Scientist: The target is a putative integrase from Comamonadaceae, possibly just one domain of it: MTPLRQRMVDAMVTRGFAERTQESYVEAISRIARHYHRSPVLLSKDEVSAYLLHLVSTRHLTYSTMNQAACAARFLSKAASCACMTLTAALTA

The starting antibody Fv, numbered sequentially along each chain, is: VH: QVQLVQSGAEVKKPGASVKVSCKASGYSITDYFMHWVRQAPGQGLEWIGEFDSFKDTANYNEKFKSKATMTVDTSTNTAYMELSSLRSEDTAVYYCASWSGGRGRLTFSYWGQGTLVTVSS VL: DIQMTQSPSSLSASVGDRVTITCSASSSVNHLYWYQQKPGKAPKLLIYDASKLQSGVPSRFSGSGSGTDYTFTISSLQPEDIATYYCQQDNDDSATFGQGTKVEIK

Predicted structure:
Amino acid sequence: MTPLRQRMVDAMVTRGFAERTQESYVEAISRIARHYHRSPVLLSKDEVSAYLLHLVSTRHLTYSTMNQAACAARFLSKAASCACMTLTAALTA
Amino acid sequence: QVQLVQSGAEVKKPGASVKVSCKASGYSITDYFMHWVRQAPGQGLEWIGEFDSFKDTANYNEKFKSKATMTVDTSTNTAYMELSSLRSEDTAVYYCASWSGGRGRLTFSYWGQGTLVTVSS
Amino acid sequence: DIQMTQSPSSLSASVGDRVTITCSASSSVNHLYWYQQKPGKAPKLLIYDASKLQSGVPSRFSGSGSGTDYTFTISSLQPEDIATYYCQQDNDDSATFGQGTKVEIK
């Protein structure tokens, strides 16, 4: 398991997230990573925002689905103690 | 300075296996997904699959799920693709490639030089 | 599976001509790329995100389109543009290439 994925899981466990919620968050981040074909540590704020817009405008998914992806991305940035400046900067603004 | 260097050409008999390597330099293979693409002689490009560096697993084109096995060795920064049960129609140039599209100003896009795999009786 | 239909399969044009290649997807795609491939070489990226020019690529190359229908244009064909051109999509699950368009000069 990658260091980033492990840190994200550890952060959810220490906050008492239900197993279903943990799986949902990991899957949301995995789908962002697959969308860009790159590690989430390299994603910028603009790239995360563009992905969220893509979910609604191109995939025609619900606002609720887009909001879930946004919550997972924000959690990764703040709670996983990400050392990657690009991901942290994108999500803390 | 990003470079993908593939292993040399291979000649195999039907039913054999082959393992193609792709050594990356100038970046870590954990940063960008590695794709594999083949091109039969005189034919177009065909996506085989990608190695997902976040999930640490491969995503395969359904056509190749029982044919290809993709792995990575992060200690040597090298990706591998093994092709099993080779048939003559598997004769192709096999490329590794790493690309990342998106809204960023800089698009990552690099290809190996290709590895010719010839399957003949 | 998203299918990419590229047209024409081949074309022949004179130096200085405008060349247009189309690519149609069976459903909406996330990213659309255009590649140039010369014989014996790996593909070279020209256009990403349907319309963005890759660094170091001449400005005579351009792309447009969205959804399922995409267009690649060479505004003034040059002798060094003899190659096969491919569109390529990716989405969260897969990538698919068009069949290719062989461009020749008369």
């Amino acid at each position: 398991m990658t260091p980033l994925r492990q840190r994200m899981v550890d952060a959810m466990v220490t906050r008492g997230f239900a197993e279903r919620t943990q799986e949902s968050y990991v899957e949301a981040i995995s789908r962002i990573a697959r969308h860009y074909h790159r590690s989430p540590v390299l994603l910028s704020k603009d790239e995360v925002s563009a992905y969220l817009l893509h979910l609604v405008s191109t995939r025609h998914l619900t606002y609720s689905t887009m909001n879930q992806a946004a919550c997972a991305a924000r959690f990764l940035s703040k709670a996983a103690s990400c050392a990657c400046m690009t991901l942290t900067a994108a999500l803390t603004a | 300075q990003v470079q993908l260097v593939q292993s040399g050409a291979e000649v195999k008999k039907p039913g054999a296996s082959v393992k193609v390597s792709c050594k990356a330099s100038g970046y870590s293979i954990t940063d960008y997904f590695m794709h594999w693409v083949r091109q039969a002689p005189g034919q177009g490009l065909e996506w085989i699959g990608e190695f997902d560096s976040f999930k640490d697993t491969a995503n395969y084109n359904e056509k190749f799920k029982s044919k290809a096995t993709m792995t990575v060795d992060t200690s040597t920064n090298t990706a591998y693709m093994e092709l099993s049960s080779l048939r003559s129609e598997d004769t192709a140039v096999y490329y590794c490639a790493s690309w990342s599209g998106g809204r960023g100003r800089l698009t990552f896009s690099y290809w190996g030089q290709g590895t010719l795999v010839t399957v003949s009786s | 599976d998203i299918q990419m239909t590229q047209s024409p399969s081949s074309l022949s044009a004179s130096v200085g001509d405008r060349v247009t290649i189309t690519c149609s997807a069976s459903s909406s795609v996330n990213h659309l790329y255009w590649y140039q491939q010369k014989p014996g070489k790996a593909p070279k990226l020209l256009i990403y995100d349907a319309s963005k020019l890759q660094s170091g690529v001449p400005s005579r190359f351009s792309g447009s389109g969205s959804g399922t229908d995409y267009t690649f244009t060479i505004s003034s064909l040059q002798p060094e543009d003899i190659a096969t051109y491919y569109c390529q999509q990716d989405n969260d699950d897969s990538a698919t290439f068009g069949q290719g368009t062989k461009v020749e000069i008369k």

Colleague: Every structure and every verdict on binding here comes from computation rather than measurement.

Scientist: In what direction, if any, would heavy-chain Ser100Tyr move predicted binding?

Colleague: Downward. Ser100, in CDR-H3, hydrogen-bonds to the backbone of target Tyr36 and to target Arg38, which it also rests against. With tyrosine there is no reliable model of the complex, so I can't describe its contacts. The site may simply be too tight for a ring. We keep the starting design as the working design.

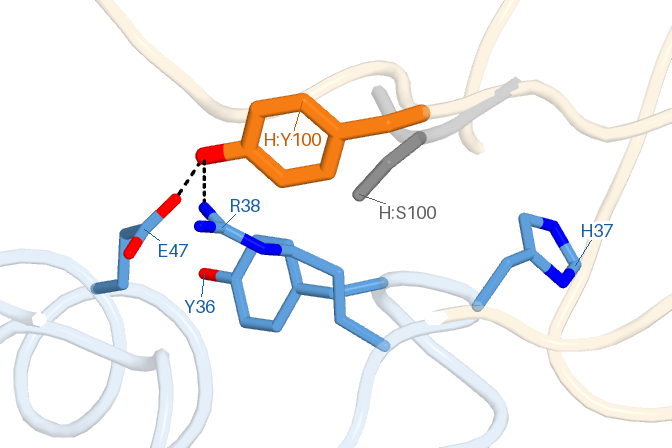
Heavy-chain Ser100Tyr with target Tyr36, His37, Arg38 and Glu47, showing the old side chain in gray, the new one in orange and the target's residues in blue. Dashes in these pictures mark polar contacts in a single prediction; only those that persist from model to model count as bonds in the text.

Scientist: Does light-chain Asp90Glu do anything to binding at all?

Colleague: Not really, it's predicted to be neutral. Either acid at this CDR-L3 position lies against target His37 and hydrogen-bonds to it. Nearby, a hydrogen bond to target His54 passes from light-chain Asn30 to light-chain Asp92, and some packing on target His35 is lost. The extra length seems tolerated, but Asp90 stays.

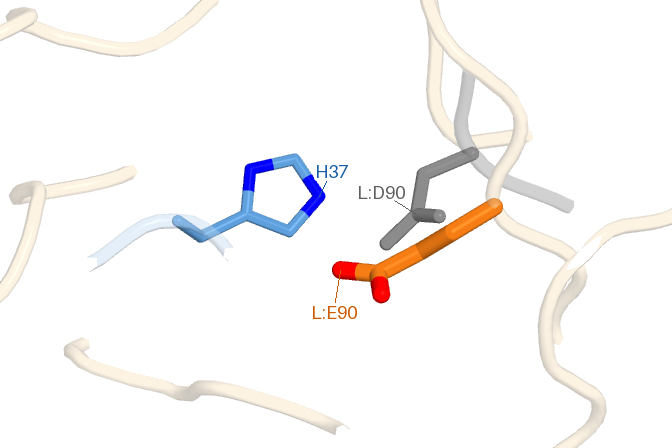
Light-chain Asp90Glu beside target His37.

Scientist: I'm tempted to drop light-chain Asp90Gln from the panel. Would that mean missing a better binder?

Colleague: No, it's expected to bind about the same. Glutamine preserves both the hydrogen bond and the packing with target His37, which suggests that a polar partner is enough without the charge. Light-chain His31 trades packing on target His35 for target Tyr36, and heavy-chain Glu50 loses its salt bridge to target Arg34. We keep the aspartate.

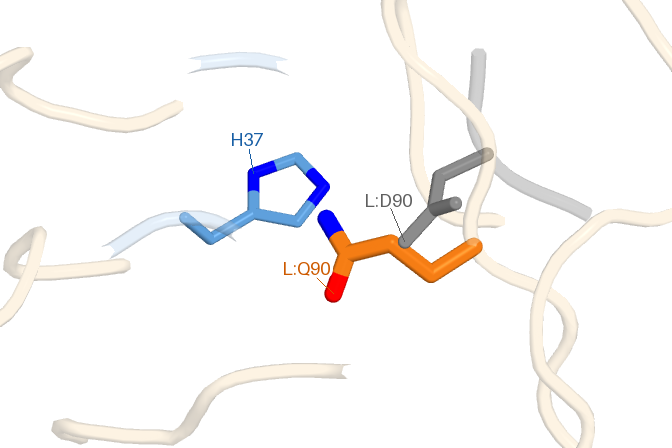
Light-chain Asp90Gln beside target His37.

Scientist: With heavy-chain Tyr32Arg, would the binder hold the target more firmly?

Colleague: No, about as firmly as before in the prediction. The CDR-H1 tyrosine lies against target Arg38 and Leu42, whereas arginine only grazes target Ser39 and Leu42. A new hydrogen bond from the backbone of heavy-chain Leu106 to target Arg38 may offset that loss. Tyr32 remains.

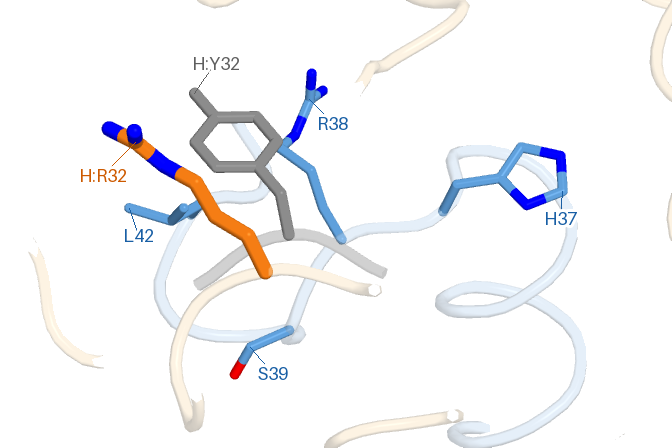
Heavy-chain Tyr32Arg with target His37, Arg38, Ser39 and Leu42.

Scientist: Which way, if any, would heavy-chain Arg103Leu shift predicted binding?

Colleague: Upward. This CDR-H3 arginine hardly reaches target Tyr36 and Ala50. Leucine settles against Asp46, Glu47 and Ala50 on a target helix, and heavy-chain Phe54 picks up target Leu4. You might expect two acids to prefer arginine, but it forms no salt bridge with them. A compact nonpolar side chain probably fits better against their carbon atoms and the alanine. Leu103 joins the working design.

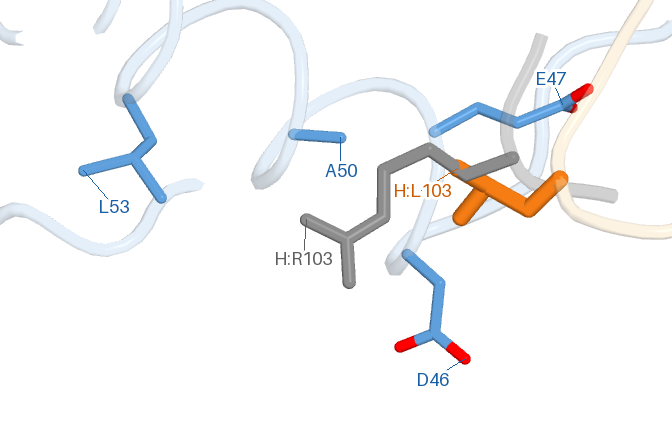
Heavy-chain Arg103Leu with target Asp46, Glu47, Ala50 and Leu53.

Scientist: Does light-chain His31Arg have any effect?

Colleague: Yes, it strengthens predicted binding. In the current working design, this CDR-L1 histidine only brushes target His35. Arginine hydrogen-bonds to that residue's backbone, plausibly because it is a longer, more flexible donor. The improvement comes despite light-chain Asn30 losing its packing on target His35 and its hydrogen bond to target His54, and heavy-chain Trp99 slipping off target His37. Arg31 is carried forward alongside Leu103.

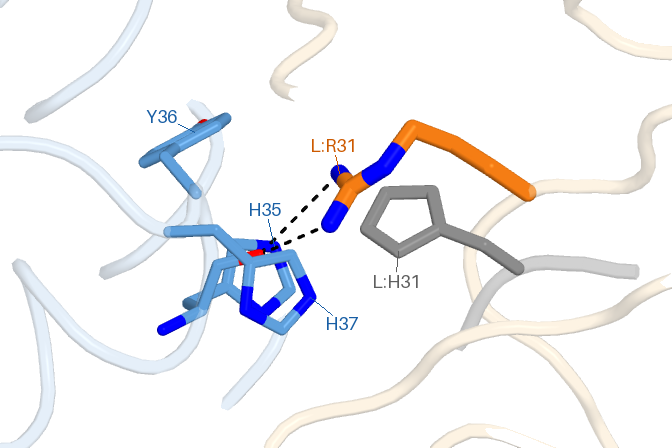
Light-chain His31Arg with target His35, Tyr36 and His37.

Scientist: Would I miss a better binder by leaving out light-chain Ser94Thr?

Colleague: No, modelled binding is about the same. Neither residue at this CDR-L3 position makes lasting contact with the target, so the added methyl group has little to offer. The backbone of neighbouring light-chain Asp93 does gain a hydrogen bond to target Arg34, with no evident benefit. Ser94 stays.

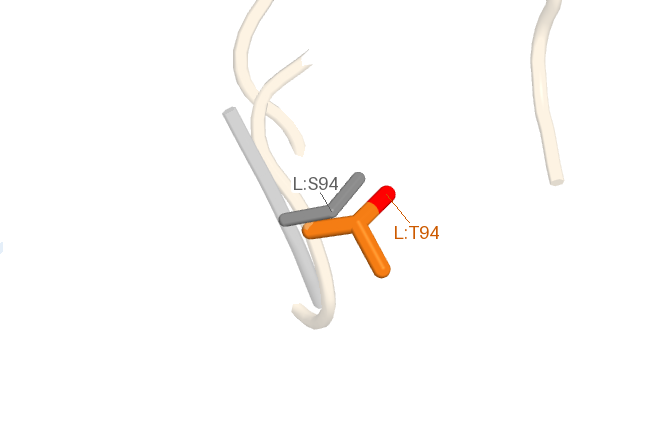
Light-chain Ser94Thr, with no target residue near enough to draw.

Scientist: Would light-chain Asn91Asp give a firmer hold?

Colleague: No, the computed hold is much as before. Asparagine and aspartate are similar in shape, and from this spot in CDR-L3 both only skim target Arg34 and His37. The new negative charge makes no salt bridge with the arginine, so we retain Asn91.

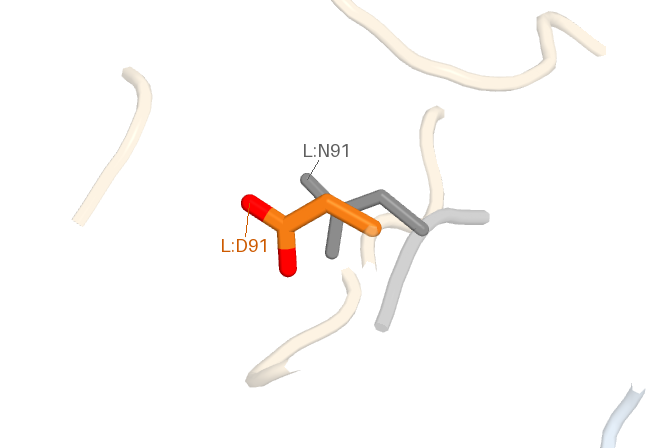
Light-chain Asn91Asp, with no target residue close enough to be shown.

Scientist: In what direction would heavy-chain Asp31Val move predicted binding, if at all?

Colleague: Downward, and the contacts don't explain it. Both residues at this CDR-H1 position form a backbone-to-backbone hydrogen bond with target Ser39 and rest on target Leu42. Perhaps valine's branching near the backbone, or its lack of polarity, suits the loop poorly. Asp31 is kept.

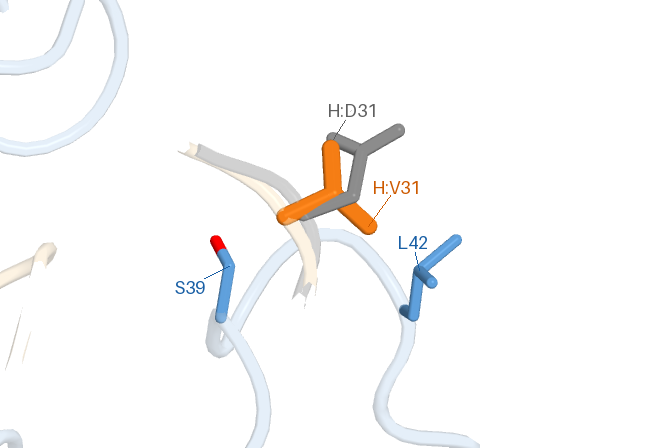
Heavy-chain Asp31Val with target Ser39 and Leu42.

Scientist: And does heavy-chain Asp31Asn do anything?

Colleague: Not really, it comes out neutral in the prediction. It has the same backbone bond to target Ser39 and the same contact with target Leu42. Taken with valine, that suggests an aspartate-like shape or polarity matters more than the charge. The working design is unchanged.

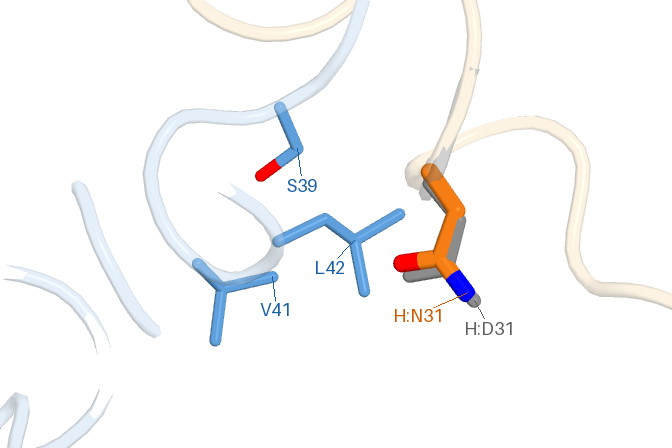
Heavy-chain Asp31Asn with target Ser39, Val41 and Leu42.

Scientist: I'm inclined to skip light-chain Asn91Lys. Would I be passing up a better binder?

Colleague: No, drop it; predicted binding declines. Asparagine's faint contacts with target Arg34 and His37 disappear, and lysine finds no steady partner. That seems too little to account for the decline. Since aspartate is tolerated here, I suspect a long, positive side chain is unwelcome near the target's arginines. Asn91 remains.

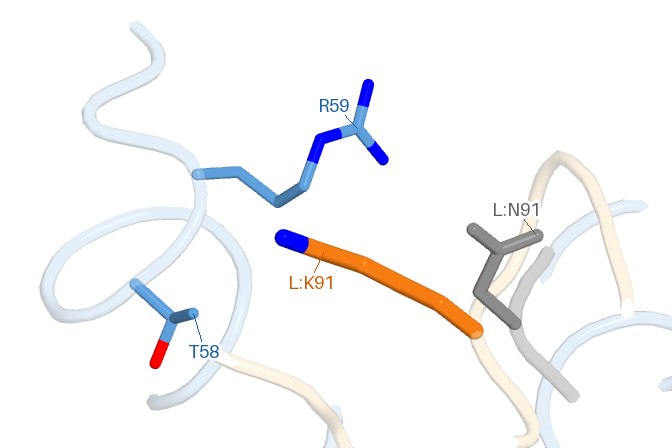
Light-chain Asn91Lys with target Thr58 and Arg59.

Scientist: If the binder carried heavy-chain Phe33Pro, would it grip more firmly?

Colleague: No, less firmly, by the prediction. This CDR-H1 phenylalanine contacts target Ala33, Arg34, His37 and Arg38, and its backbone hydrogen-bonds to that of His37. Proline, which lacks both the aromatic ring and a backbone NH, keeps only the packing on target His37. Heavy-chain His35 and Glu50 also lose their contacts with that histidine. New contacts from heavy-chain Phe54, Trp99 and Ser100 apparently can't compensate, so Phe33 stays.

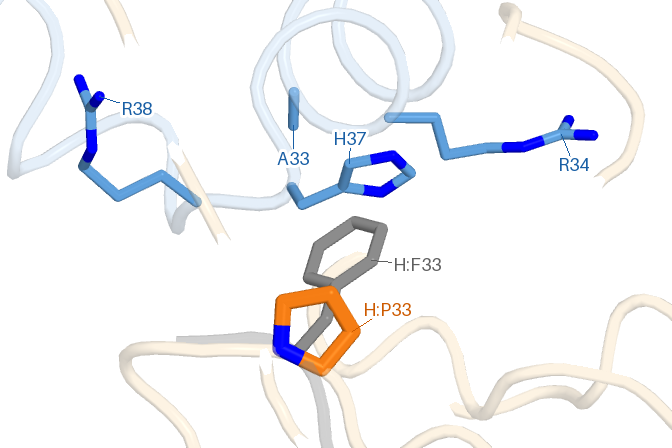
Heavy-chain Phe33Pro with target Ala33, Arg34, His37 and Arg38.

Scientist: Where would light-chain Asp93Glu take predicted binding?

Colleague: Nowhere; it stays put. The CDR-L3 aspartate forms a salt bridge with target Arg34, while glutamate hydrogen-bonds to that arginine through its own backbone instead. Either the exchange is even or this salt bridge contributes little. We keep Asp93.

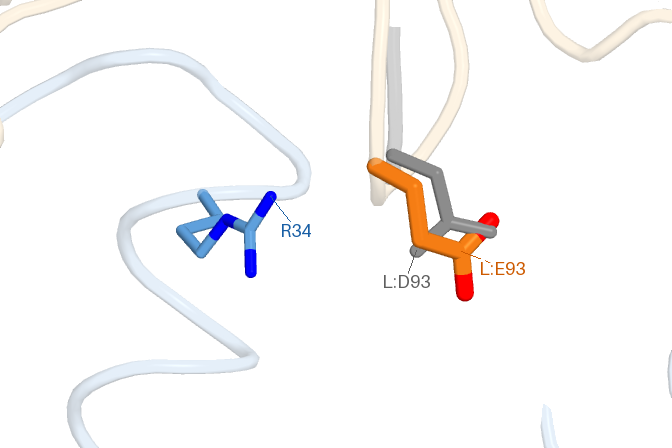
Light-chain Asp93Glu beside target Arg34.

Scientist: Does heavy-chain Lys55Leu make any difference?

Colleague: Yes, it weakens binding in the model. Leucine keeps this CDR-H2 residue's backbone hydrogen bond to target Arg5 and its packing on target Ser30, but it can't reproduce lysine's salt bridge with target Glu27. That is the likeliest cause. Around target Arg34, heavy-chain Asp52 gains a salt bridge and light-chain Asp92 loses a backbone hydrogen bond. Lys55 is retained.

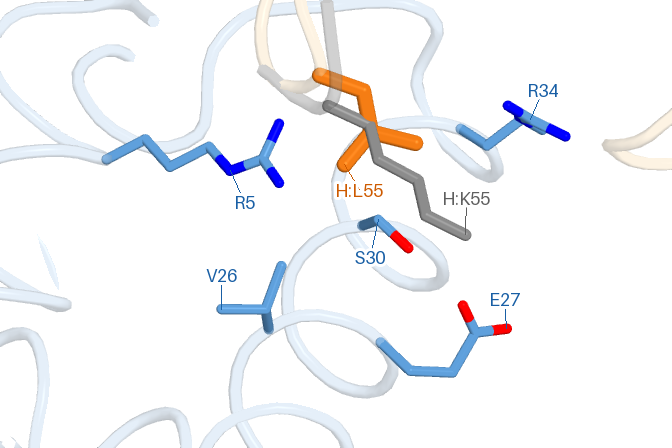
Heavy-chain Lys55Leu with target Arg5, Val26, Glu27, Ser30 and Arg34.

Scientist: Suppose I drop heavy-chain Asn59Phe. Would I miss a better binder?

Colleague: Yes, keep it; it's predicted to bind better. Both residues at this CDR-H2 position lie against target Arg34, but an aromatic ring offers a broader face and could make a cation–π interaction. Heavy-chain Phe33, Asp52 and Trp99 also gain packing on target Ser39, Arg34 and His37, respectively. Light-chain Asp93 gives up its salt bridge to target Arg34, and light-chain Asp92 its packing on target His35. Phe59 enters the working design.

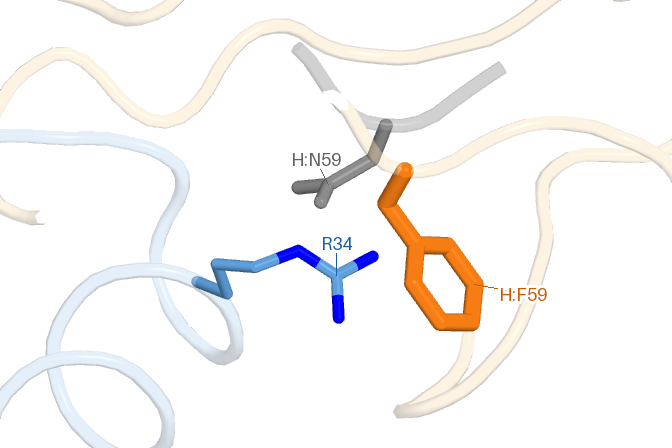
Heavy-chain Asn59Phe beside target Arg34.

Scientist: Would heavy-chain Lys55Tyr make the hold any firmer?

Colleague: No, the predicted hold is far weaker. Tyrosine keeps the backbone bond to target Arg5 and lies against target Arg5, Val26 and Ser30, yet the salt bridge to target Glu27 is gone. Farther off, heavy-chain Ser100 loses packing on target His37, and light-chain Asp92 shifts its packing from target His54 to His35. Leucine loses the same salt bridge, so I infer that packing can't replace the charge, though that alone doesn't explain the size of this fall. Lys55 stays.

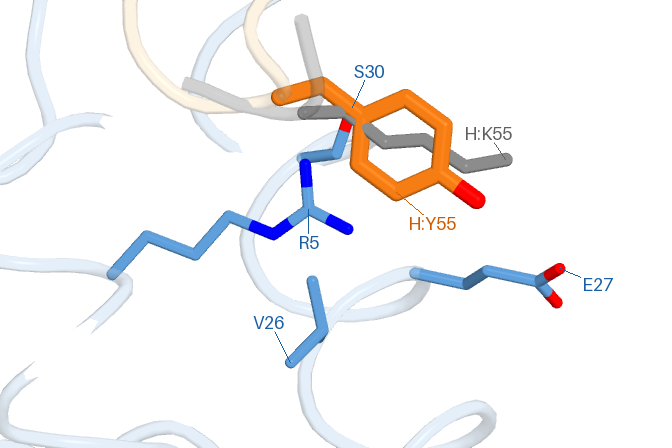
Heavy-chain Lys55Tyr with target Arg5, Val26, Glu27 and Ser30.

Scientist: Would heavy-chain Ala58Pro push predicted binding up or down?

Colleague: Neither. Alanine and proline at this CDR-H2 position both lack any steady contact with the target. Proline restricts the backbone, but that appears to be harmless and unhelpful here, so Ala58 remains.

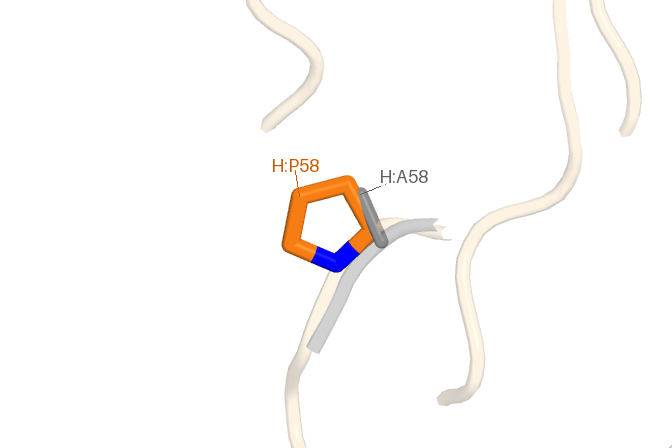
Heavy-chain Ala58Pro, with no target residue within drawing range.

Scientist: Does heavy-chain Tyr32Glu change binding at all?

Colleague: Yes, it's predicted to weaken it. Glutamate still lies against target Arg38 and adds a salt bridge to it, but loses tyrosine's contact with target Leu42. Heavy-chain Glu50 gains packing on target His37, while heavy-chain Ser100 loses its hydrogen bond to the backbone of target Tyr36. Arginine at this position also gives up packing, without a net penalty, so the disturbance at Ser100 may be the more telling change. We keep Tyr32.

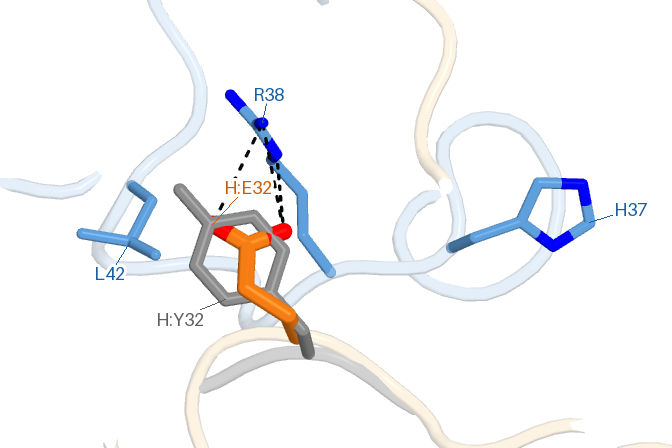
Heavy-chain Tyr32Glu with target His37, Arg38 and Leu42.

Scientist: Which design comes out best overall?

Colleague: The one with heavy-chain Asn59Phe/Arg103Leu and light-chain His31Arg. It's predicted to bind far better than the starting design, with a confidently modelled interface. Its sequence is: VH: QVQLVQSGAEVKKPGASVKVSCKASGYSITDYFMHWVRQAPGQGLEWIGEFDSFKDTAFYNEKFKSKATMTVDTSTNTAYMELSSLRSEDTAVYYCASWSGGLGRLTFSYWGQGTLVTVSS VL: DIQMTQSPSSLSASVGDRVTITCSASSSVNRLYWYQQKPGKAPKLLIYDASKLQSGVPSRFSGSGSGTDYTFTISSLQPEDIATYYCQQDNDDSATFGQGTKVEIK

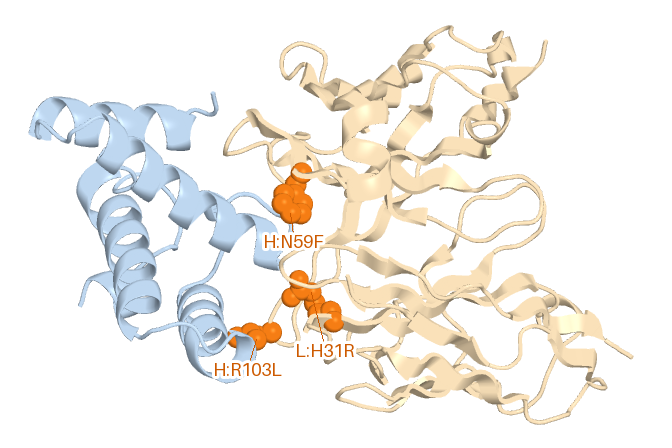
The whole final complex, with the target in pale blue, the binder in pale orange and the side chains that differ from the start as orange spheres.

Scientist: So what does this target want from a binder?

Colleague: The predictions favor a close fit around target Arg34 through Ser39, where a helix runs into a loop. An aromatic residue at heavy-chain 33 spans that stretch and pairs with its backbone. A small polar residue at heavy-chain 100 hydrogen-bonds to target Tyr36 and Arg38. Target His37 takes hydrogen bonds from heavy-chain Glu50 and light-chain 90, where aspartate, glutamate and glutamine all serve. Target Arg34 is best met by a ring at heavy-chain 59, along with a salt bridge from heavy-chain Glu50.

Around that centre, they favor lysine at heavy-chain 55 for target Glu27, leucine at heavy-chain 103 against target Asp46 and Glu47, and arginine at light-chain 31 to reach the backbone of target His35. Heavy-chain 31 does best with aspartate or asparagine. Heavy-chain Phe54 covers a patch that includes target Leu4, Val26, Ile29 and Pro40, and light-chain Asp92 engages target His35, His54 and Arg59, though no trial tests either one.

Scientist: And what should I avoid?

Colleague: In the heavy chain, the predictions go against tyrosine at 100, proline at 33, valine at 31, glutamate at 32, and leucine or tyrosine in place of Lys55. In the light chain, they go against lysine at 91. Substitutions at positions that don't reach the target bring no predicted gain here, and neither a new salt bridge nor extra packing is reliably an improvement when it displaces an existing interaction.